# Side-chain swaps in a minibinder for citrate lyase acyl carrier protein

The target is the acyl carrier protein of citrate lyase from Lacticaseibacillus casei.

Target sequence: MEIKHPATAGTLESSDIQITLSPATSGVAIQLQSSVEKQFGHQIRSVIEATLAKLGIENVAVDANDKGALDCTIKARTIAAVYRASDNKTFDWEEINAWIN

The site lies mostly on the target's helices, and the design that addresses it is a helical minibinder of 70 residues.

Starting binder sequence: DSVEEIYEKIRFSMSRKAQVMFTILMDDVMESSGGDEELVREELKRMEEEAKNNPILRRAIRKFLRELDQ

This is the structural model for those sequences.
């Protein structure tokens, strides 16, 4: 899959994360705003990075605005944004189920 | 109850894998339906049939539809 255009998944509501992906040429760049950044900023970045790697995304700009999302929510919103940004309308549920945790 | 309220009500009763997959599915369904309850119901029933080989996802869809019909 390839990031073809900007796309957003998630909301700014409590316990959610809004992730916007944009095309990039120089690896993965993450800009994170989080209500819990000092305590969990590293973990939030790590979950986004690992999810992108599992989807085979090597170049992307990420703008993430976290309102206390659980790791499973972060994973889900990242996956949704990638599929939307790549115009892939058919989710590979077996692959997703195999590597999510 | 609205679609969003029902989702919030039941999502913590799902396994972590179910929460991930159902959250992805609901993001897609809400985008295409504009949040309309009837369109959400119709799309989830279609996805339930398409997910016949994914029992974790099928069970999550059935649980949501059951709550929506109350």
């Amino acid at each position: 899959m390839e990031i073809k255009h900007p796309a957003t998944a998630g909301t700014l509501e409590s316990s959610d994360i809004q992730i916007t992906l944009s095309p990039a040429t120089s690896g993965v760049a993450i800009q994170l705003q989080s209500s819990v950044e000092k305590q969990f900023g590293h973990q939030i970045r790590s979950v986004i990075e690992a999810t992108l790697a599992k989807l085979g995304i090597e170049n992307v700009a990420v703008d993430a605005n976290d309102k206390g999302a659980l790791d499973c929510t972060i994973k889900a919103r990242t996956i949704a944004a990638v599929y939307r940004a790549s115009d892939n309308k058919t989710f590979d549920w077996e692959e997703i189920n195999a590597w999510i945790n | 109850d609205s679609v969003e309220e029902i989702y919030e009500k039941i999502r913590f009763s799902m396994s972590r894998k179910a929460q991930v997959m159902f959250t992805i599915l609901m993001d897609d369904v809400m985008e295409s339906s504009g949040g309309d309850e009837e369109l959400v119901r119709e799309e989830l029933k279609r996805m339930e049939e398409e997910a016949k080989n994914n029992p974790i996802l099928r069970r999550a869809i059935r649980k949501f539809l059951r709550e929506l019909d109350q």

On the target, A76, I79, F91, W93 and I100 offer a nonpolar surface, with the positively charged R77 and R84 nearby. The starting binder meets this surface mainly through its second helix. All structures and binding outcomes here are predictions drawn from a modeled interface, not measurements. Each mutant is made from the best design so far, called the parent, and is compared with it.

## Mutant 1: M to L at position 21

The binder's M21, on helix 2, rests against target W93 and N97. With leucine in its place, the mutant comes out ahead in the prediction and becomes the parent.

L21 keeps both contacts and also reaches target I100, although binder I24 loses touch with target I96. Leucine is branched and less flexible than methionine, so it may fit this largely nonpolar patch at a smaller cost in side-chain freedom.

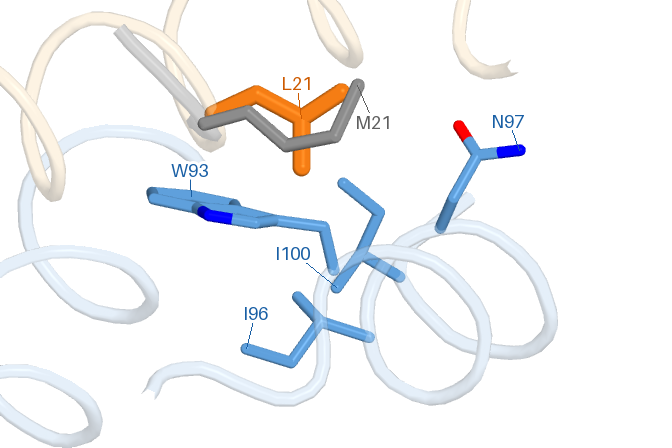
The M to L swap at position 21, with the old side chain in gray, the new one in orange, and target W93, I96, N97 and I100 in blue. Dashes in these pictures mark polar contacts in a single prediction; the text follows the consensus of the predictions, so the two can differ.

## Mutant 2: L to V at position 25 and M to Y at position 47

Binder L25, on helix 2, and M47, on helix 3, both lie against target W93. Changing them to valine and tyrosine is expected to help slightly, and both swaps are carried forward.

V25 still touches target W93, while Y47 spans both W93 and F91. Binder E50 now leans on W93 and forms a hydrogen bond to it. Some contacts fall away, including that of binder D28 with target F91. An aromatic ring plausibly suits the target's aromatic pair, but neither swap can be credited alone.

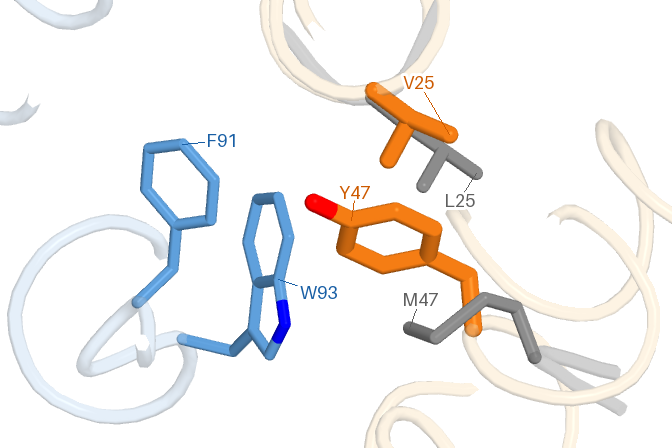
The swaps of L to V at position 25 and M to Y at position 47, beside target F91 and W93.

## Mutant 3: D to S at position 27

On helix 2, binder D27 forms salt bridges with target R77 and R84 and sits against A80. Serine here is disfavored by the calculation, so the parent stands.

S27 makes a hydrogen bond to target R77 and, through its backbone, another to R84, but the salt bridges and the A80 contact are gone. A side chain that is both small and neutral probably offers too little to replace them.

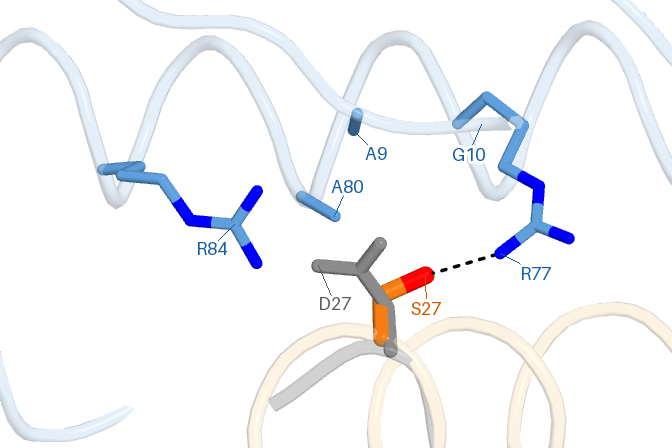
The D to S swap at position 27, with target R77, A80 and R84.

## Mutant 4: V to R at position 20 and D to E at position 27

Binder V20 nestles among target C72, K75, A76 and I100, while binder D27 pairs with the two target arginines. Introducing arginine and glutamate together is predicted to be severely damaging, and neither is kept.

The binder can no longer be placed reliably on the target, so there are no new contacts to read. A long, positive side chain in a mostly nonpolar spot beside target K75 is a plausible cause, though the glutamate may also contribute.

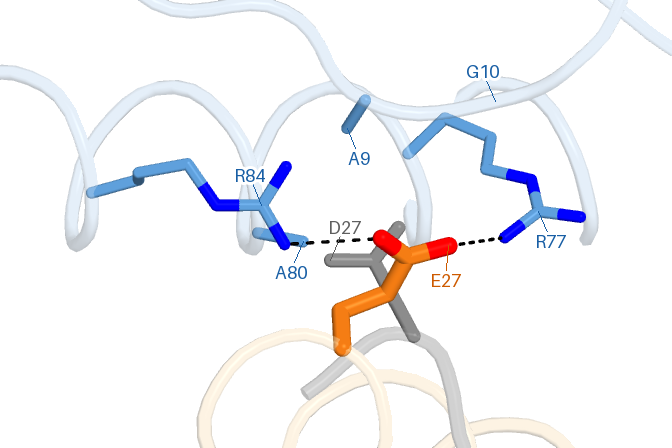
The D to E swap at position 27, shown near target R77, A80 and R84.

## Mutant 5: L to Y at position 57

From helix 4, binder L57 presses against target W93. The tyrosine mutant comes out far behind in the prediction, and leucine stays.

Y57 only grazes W93. Binder E50 loses its hold on that tryptophan, hydrogen bond included, and binder Y47 parts from target F91. New hydrogen bonds from binder R11 to target S15 and T73 do not compensate. The larger ring seems to disturb the whole group of side chains around W93.

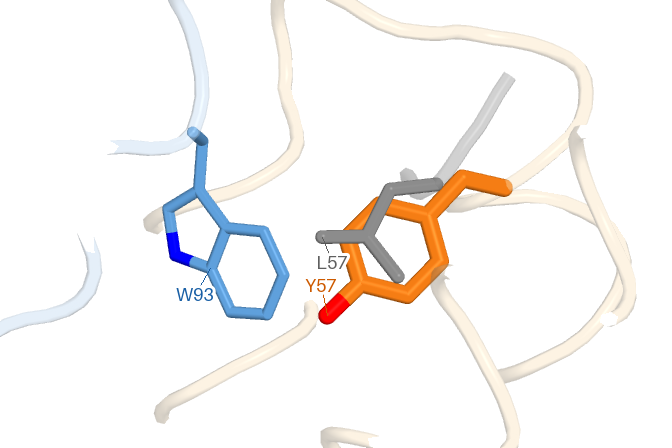
The L to Y swap at position 57, next to target W93.

## Mutant 6: S to K at position 32

Binder S32 lies on helix 2 but has no lasting contact with the target. Lysine is predicted to be tolerated, with no clear gain, and the parent is unchanged.

K32 does not engage the target either, which likely explains the result. Elsewhere, binder F12 picks up a contact with target L70, to no evident benefit.

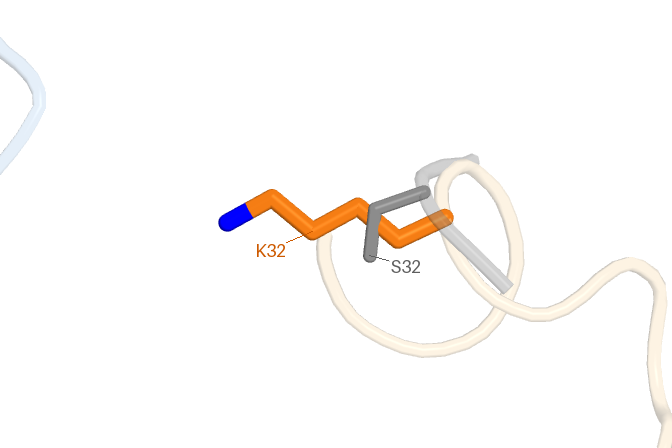
The S to K swap at position 32, with no target residue near enough to draw.

## Mutant 7: K to R at position 52

Binder K52 sits in a loop and makes no consistent contact with the target. With arginine there, the mutant finishes about level with the parent in the prediction and is not adopted.

R52 keeps the positive charge and likewise stays off the interface, so little change is unsurprising. Binder K17 shifts its contacts toward target I100 and N101, apparently without consequence.

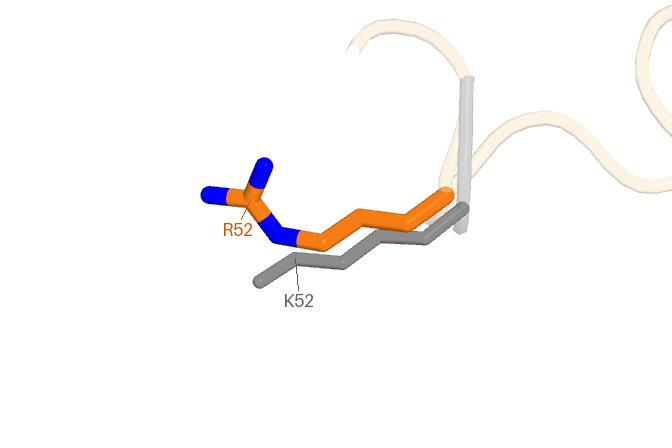
The K to R swap at position 52, which has no target residue close enough to show.

## Mutant 8: L to Y at position 21

In the parent, binder L21 touches target W93 and I100. Replacing it with tyrosine is expected to reduce affinity, so L21 remains.

Y21 keeps those neighbors, adds target I96 and N97, and forms a hydrogen bond to N97. Meanwhile, binder K17 loses its hydrogen bond to the backbone of N97, and binder V20 loses target K75. The ring may win its contacts at its neighbors' expense. Compact leucine appears to fit here better than either flexible methionine or bulky tyrosine.

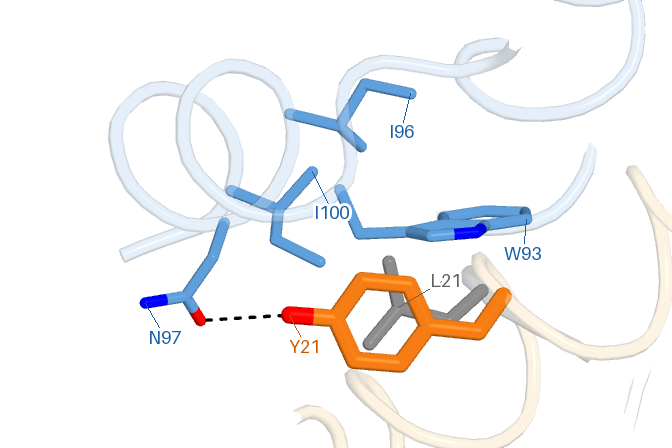
The L to Y swap at position 21, among target W93, I96, N97 and I100.

## Mutant 9: D to E at position 27 and Y to W at position 47

Binder D27 bridges target R77 and R84, and binder Y47 lies against target F91 and W93. Enlarging them to glutamate and tryptophan is strongly disfavored by the calculation, and the pair is discarded.

E27 retains the salt bridges and also reaches target A9 and the backbone of G10. W47 still meets both target aromatics, but binder E50 loses its contact and hydrogen bond with W93. The larger ring may displace E50, or the longer acid may shift helix 2. This mutant cannot separate those possibilities, but it shows that chemically conservative swaps can be costly.

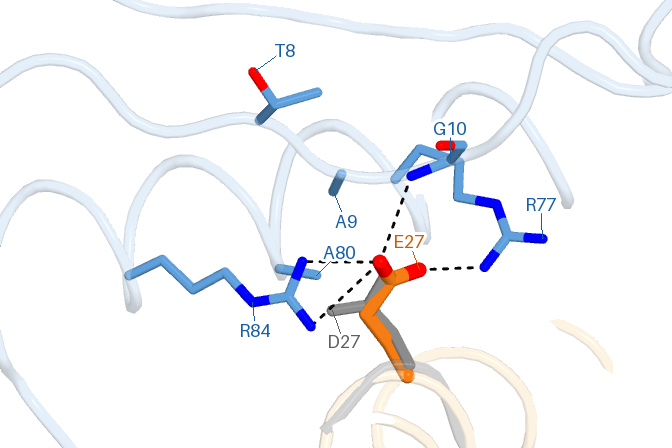
The D to E swap at position 27, with target A9, G10, R77 and R84.

## Mutant 10: V to M at position 20

Binder V20 contacts target C72, K75, A76 and I100. Methionine is expected neither to help nor to hurt appreciably, and the parent keeps valine.

M20 touches the same residues, which suggests room for a longer side chain if it is flexible and nonpolar. Binder R11 gains hydrogen bonds to the target while binder K17 and E50 lose theirs, and these changes may roughly cancel.

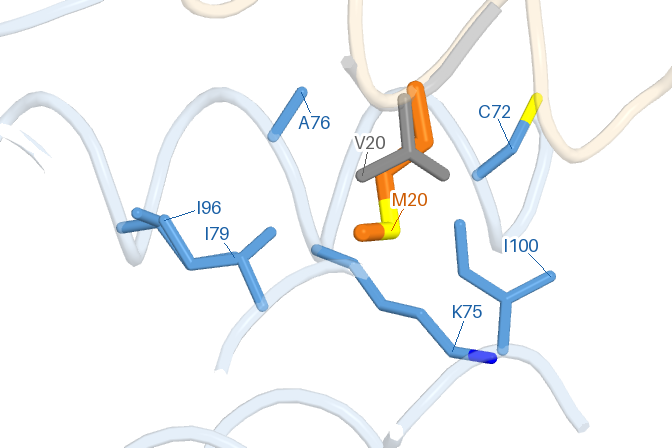
The V to M swap at position 20, with target C72, K75, A76 and I100.

## Mutant 11: D to H at position 27

Histidine replaces the binder aspartate that pairs with target R77 and R84 and touches A80. The swap is predicted to be tolerated but offers no clear advantage, so D27 stays.

H27 lies against target A9 and R77 and forms hydrogen bonds to R84 and the backbone of G10. A negative charge therefore seems not to be essential. Unlike serine, histidine may be large enough to make up for the salt bridges through packing and polar contacts.

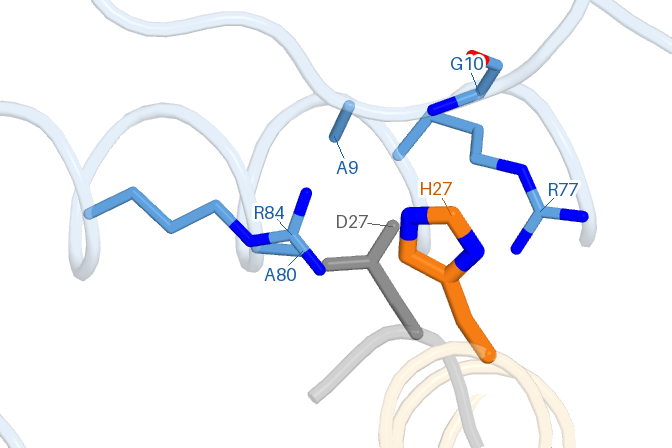
The D to H swap at position 27, beside target A9, G10, R77 and R84.

## Mutant 12: T to Q at position 23 and I to Y at position 24

On helix 2, binder T23 touches target A76 and R77, and binder I24 fits among target A76, I79, F91 and W93. Substituting glutamine and tyrosine is expected to hurt greatly, and the parent is retained.

The model yields no trustworthy arrangement of the complex. Both new side chains are larger and may keep the helix from settling close to the target, though their separate effects are unknown.

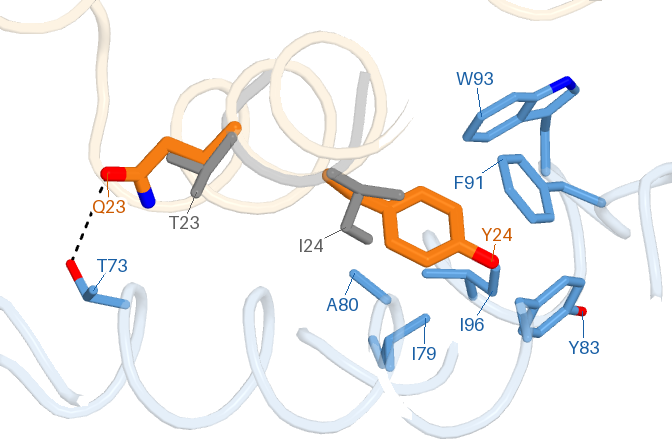
The swaps of T to Q at position 23 and I to Y at position 24, with target T73, I79, A80, F91 and W93.

## Mutant 13: E to Y at position 4

Binder E4, on helix 1, has no persistent target contact in the parent, although in the starting design it lies near the similarly charged target E13. Tyrosine here is expected to enhance affinity, and this mutant becomes the parent.

Y4 rests against target E13. In addition, binder R11 forms a hydrogen bond to target T73, binder F12 meets target L70, and binder D27 touches target A9. The swap probably removes some charge repulsion and supplies a surface for packing, letting helix 1 settle onto the target.

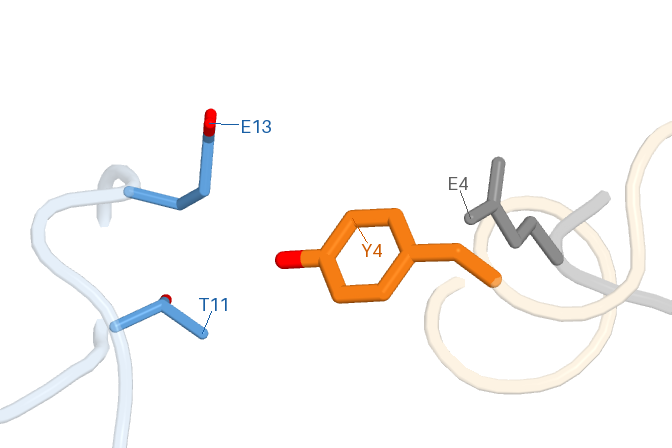
The E to Y swap at position 4, near target T11 and E13.

## Mutant 14: S to I at position 32

Binder S32 still has no regular partner on the target. Isoleucine leaves the prediction essentially unchanged and is not carried forward.

I32 finds no partner either, and a new contact between binder R16 and target C72 makes no clear difference. Polar, charged and nonpolar residues fare alike at position 32, presumably because it lies outside the interface.

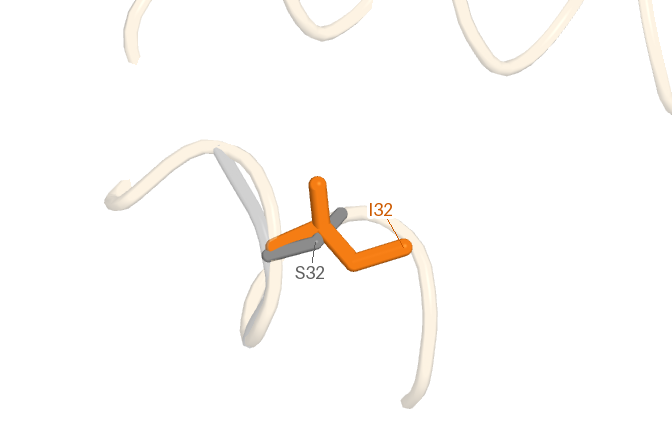
The S to I swap at position 32, with no target residue within drawing range.

## The resulting design

Mutant 13 is the best design overall and comes out far ahead of the start in the prediction. It carries E to Y at position 4, M to L at position 21, L to V at position 25 and M to Y at position 47.

Final binder sequence: DSVYEIYEKIRFSMSRKAQVLFTIVMDDVMESSGGDEELVREELKRYEEEAKNNPILRRAIRKFLRELDQ

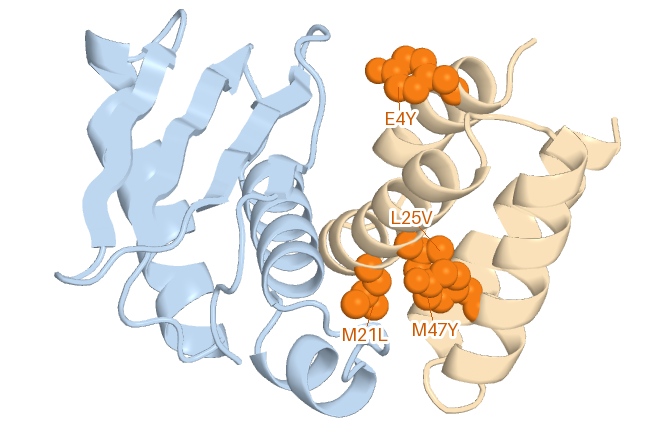
The whole final complex, with the target in pale blue, the binder in pale orange, and the side chains that differ from the start as orange spheres.

## What this target wants from a binder

The predictions favor compact side chains along the binder's helix 2, where V20, L21, T23, I24 and V25 cover the target's nonpolar surface. Position 20 also accepts methionine, whereas position 21 does best with leucine. Around target W93, the favored arrangement adds binder Y47, L57 and a hydrogen bond from E50.

Binder position 27 is best filled by a polar residue whose side chain engages both target R77 and R84, as aspartate and histidine do. At binder position 4, near target E13, tyrosine is favored over glutamate. Positions 32 and 52 are indifferent to the swaps tried.

The calculations argue against serine at binder position 27 and tyrosine at 21 or 57. They also disfavor R20 with E27, E27 with W47, and Q23 with Y24, each judged only as a pair. In these models, a larger side chain is no assurance of tighter binding, because its new contacts must be weighed against those its neighbors lose.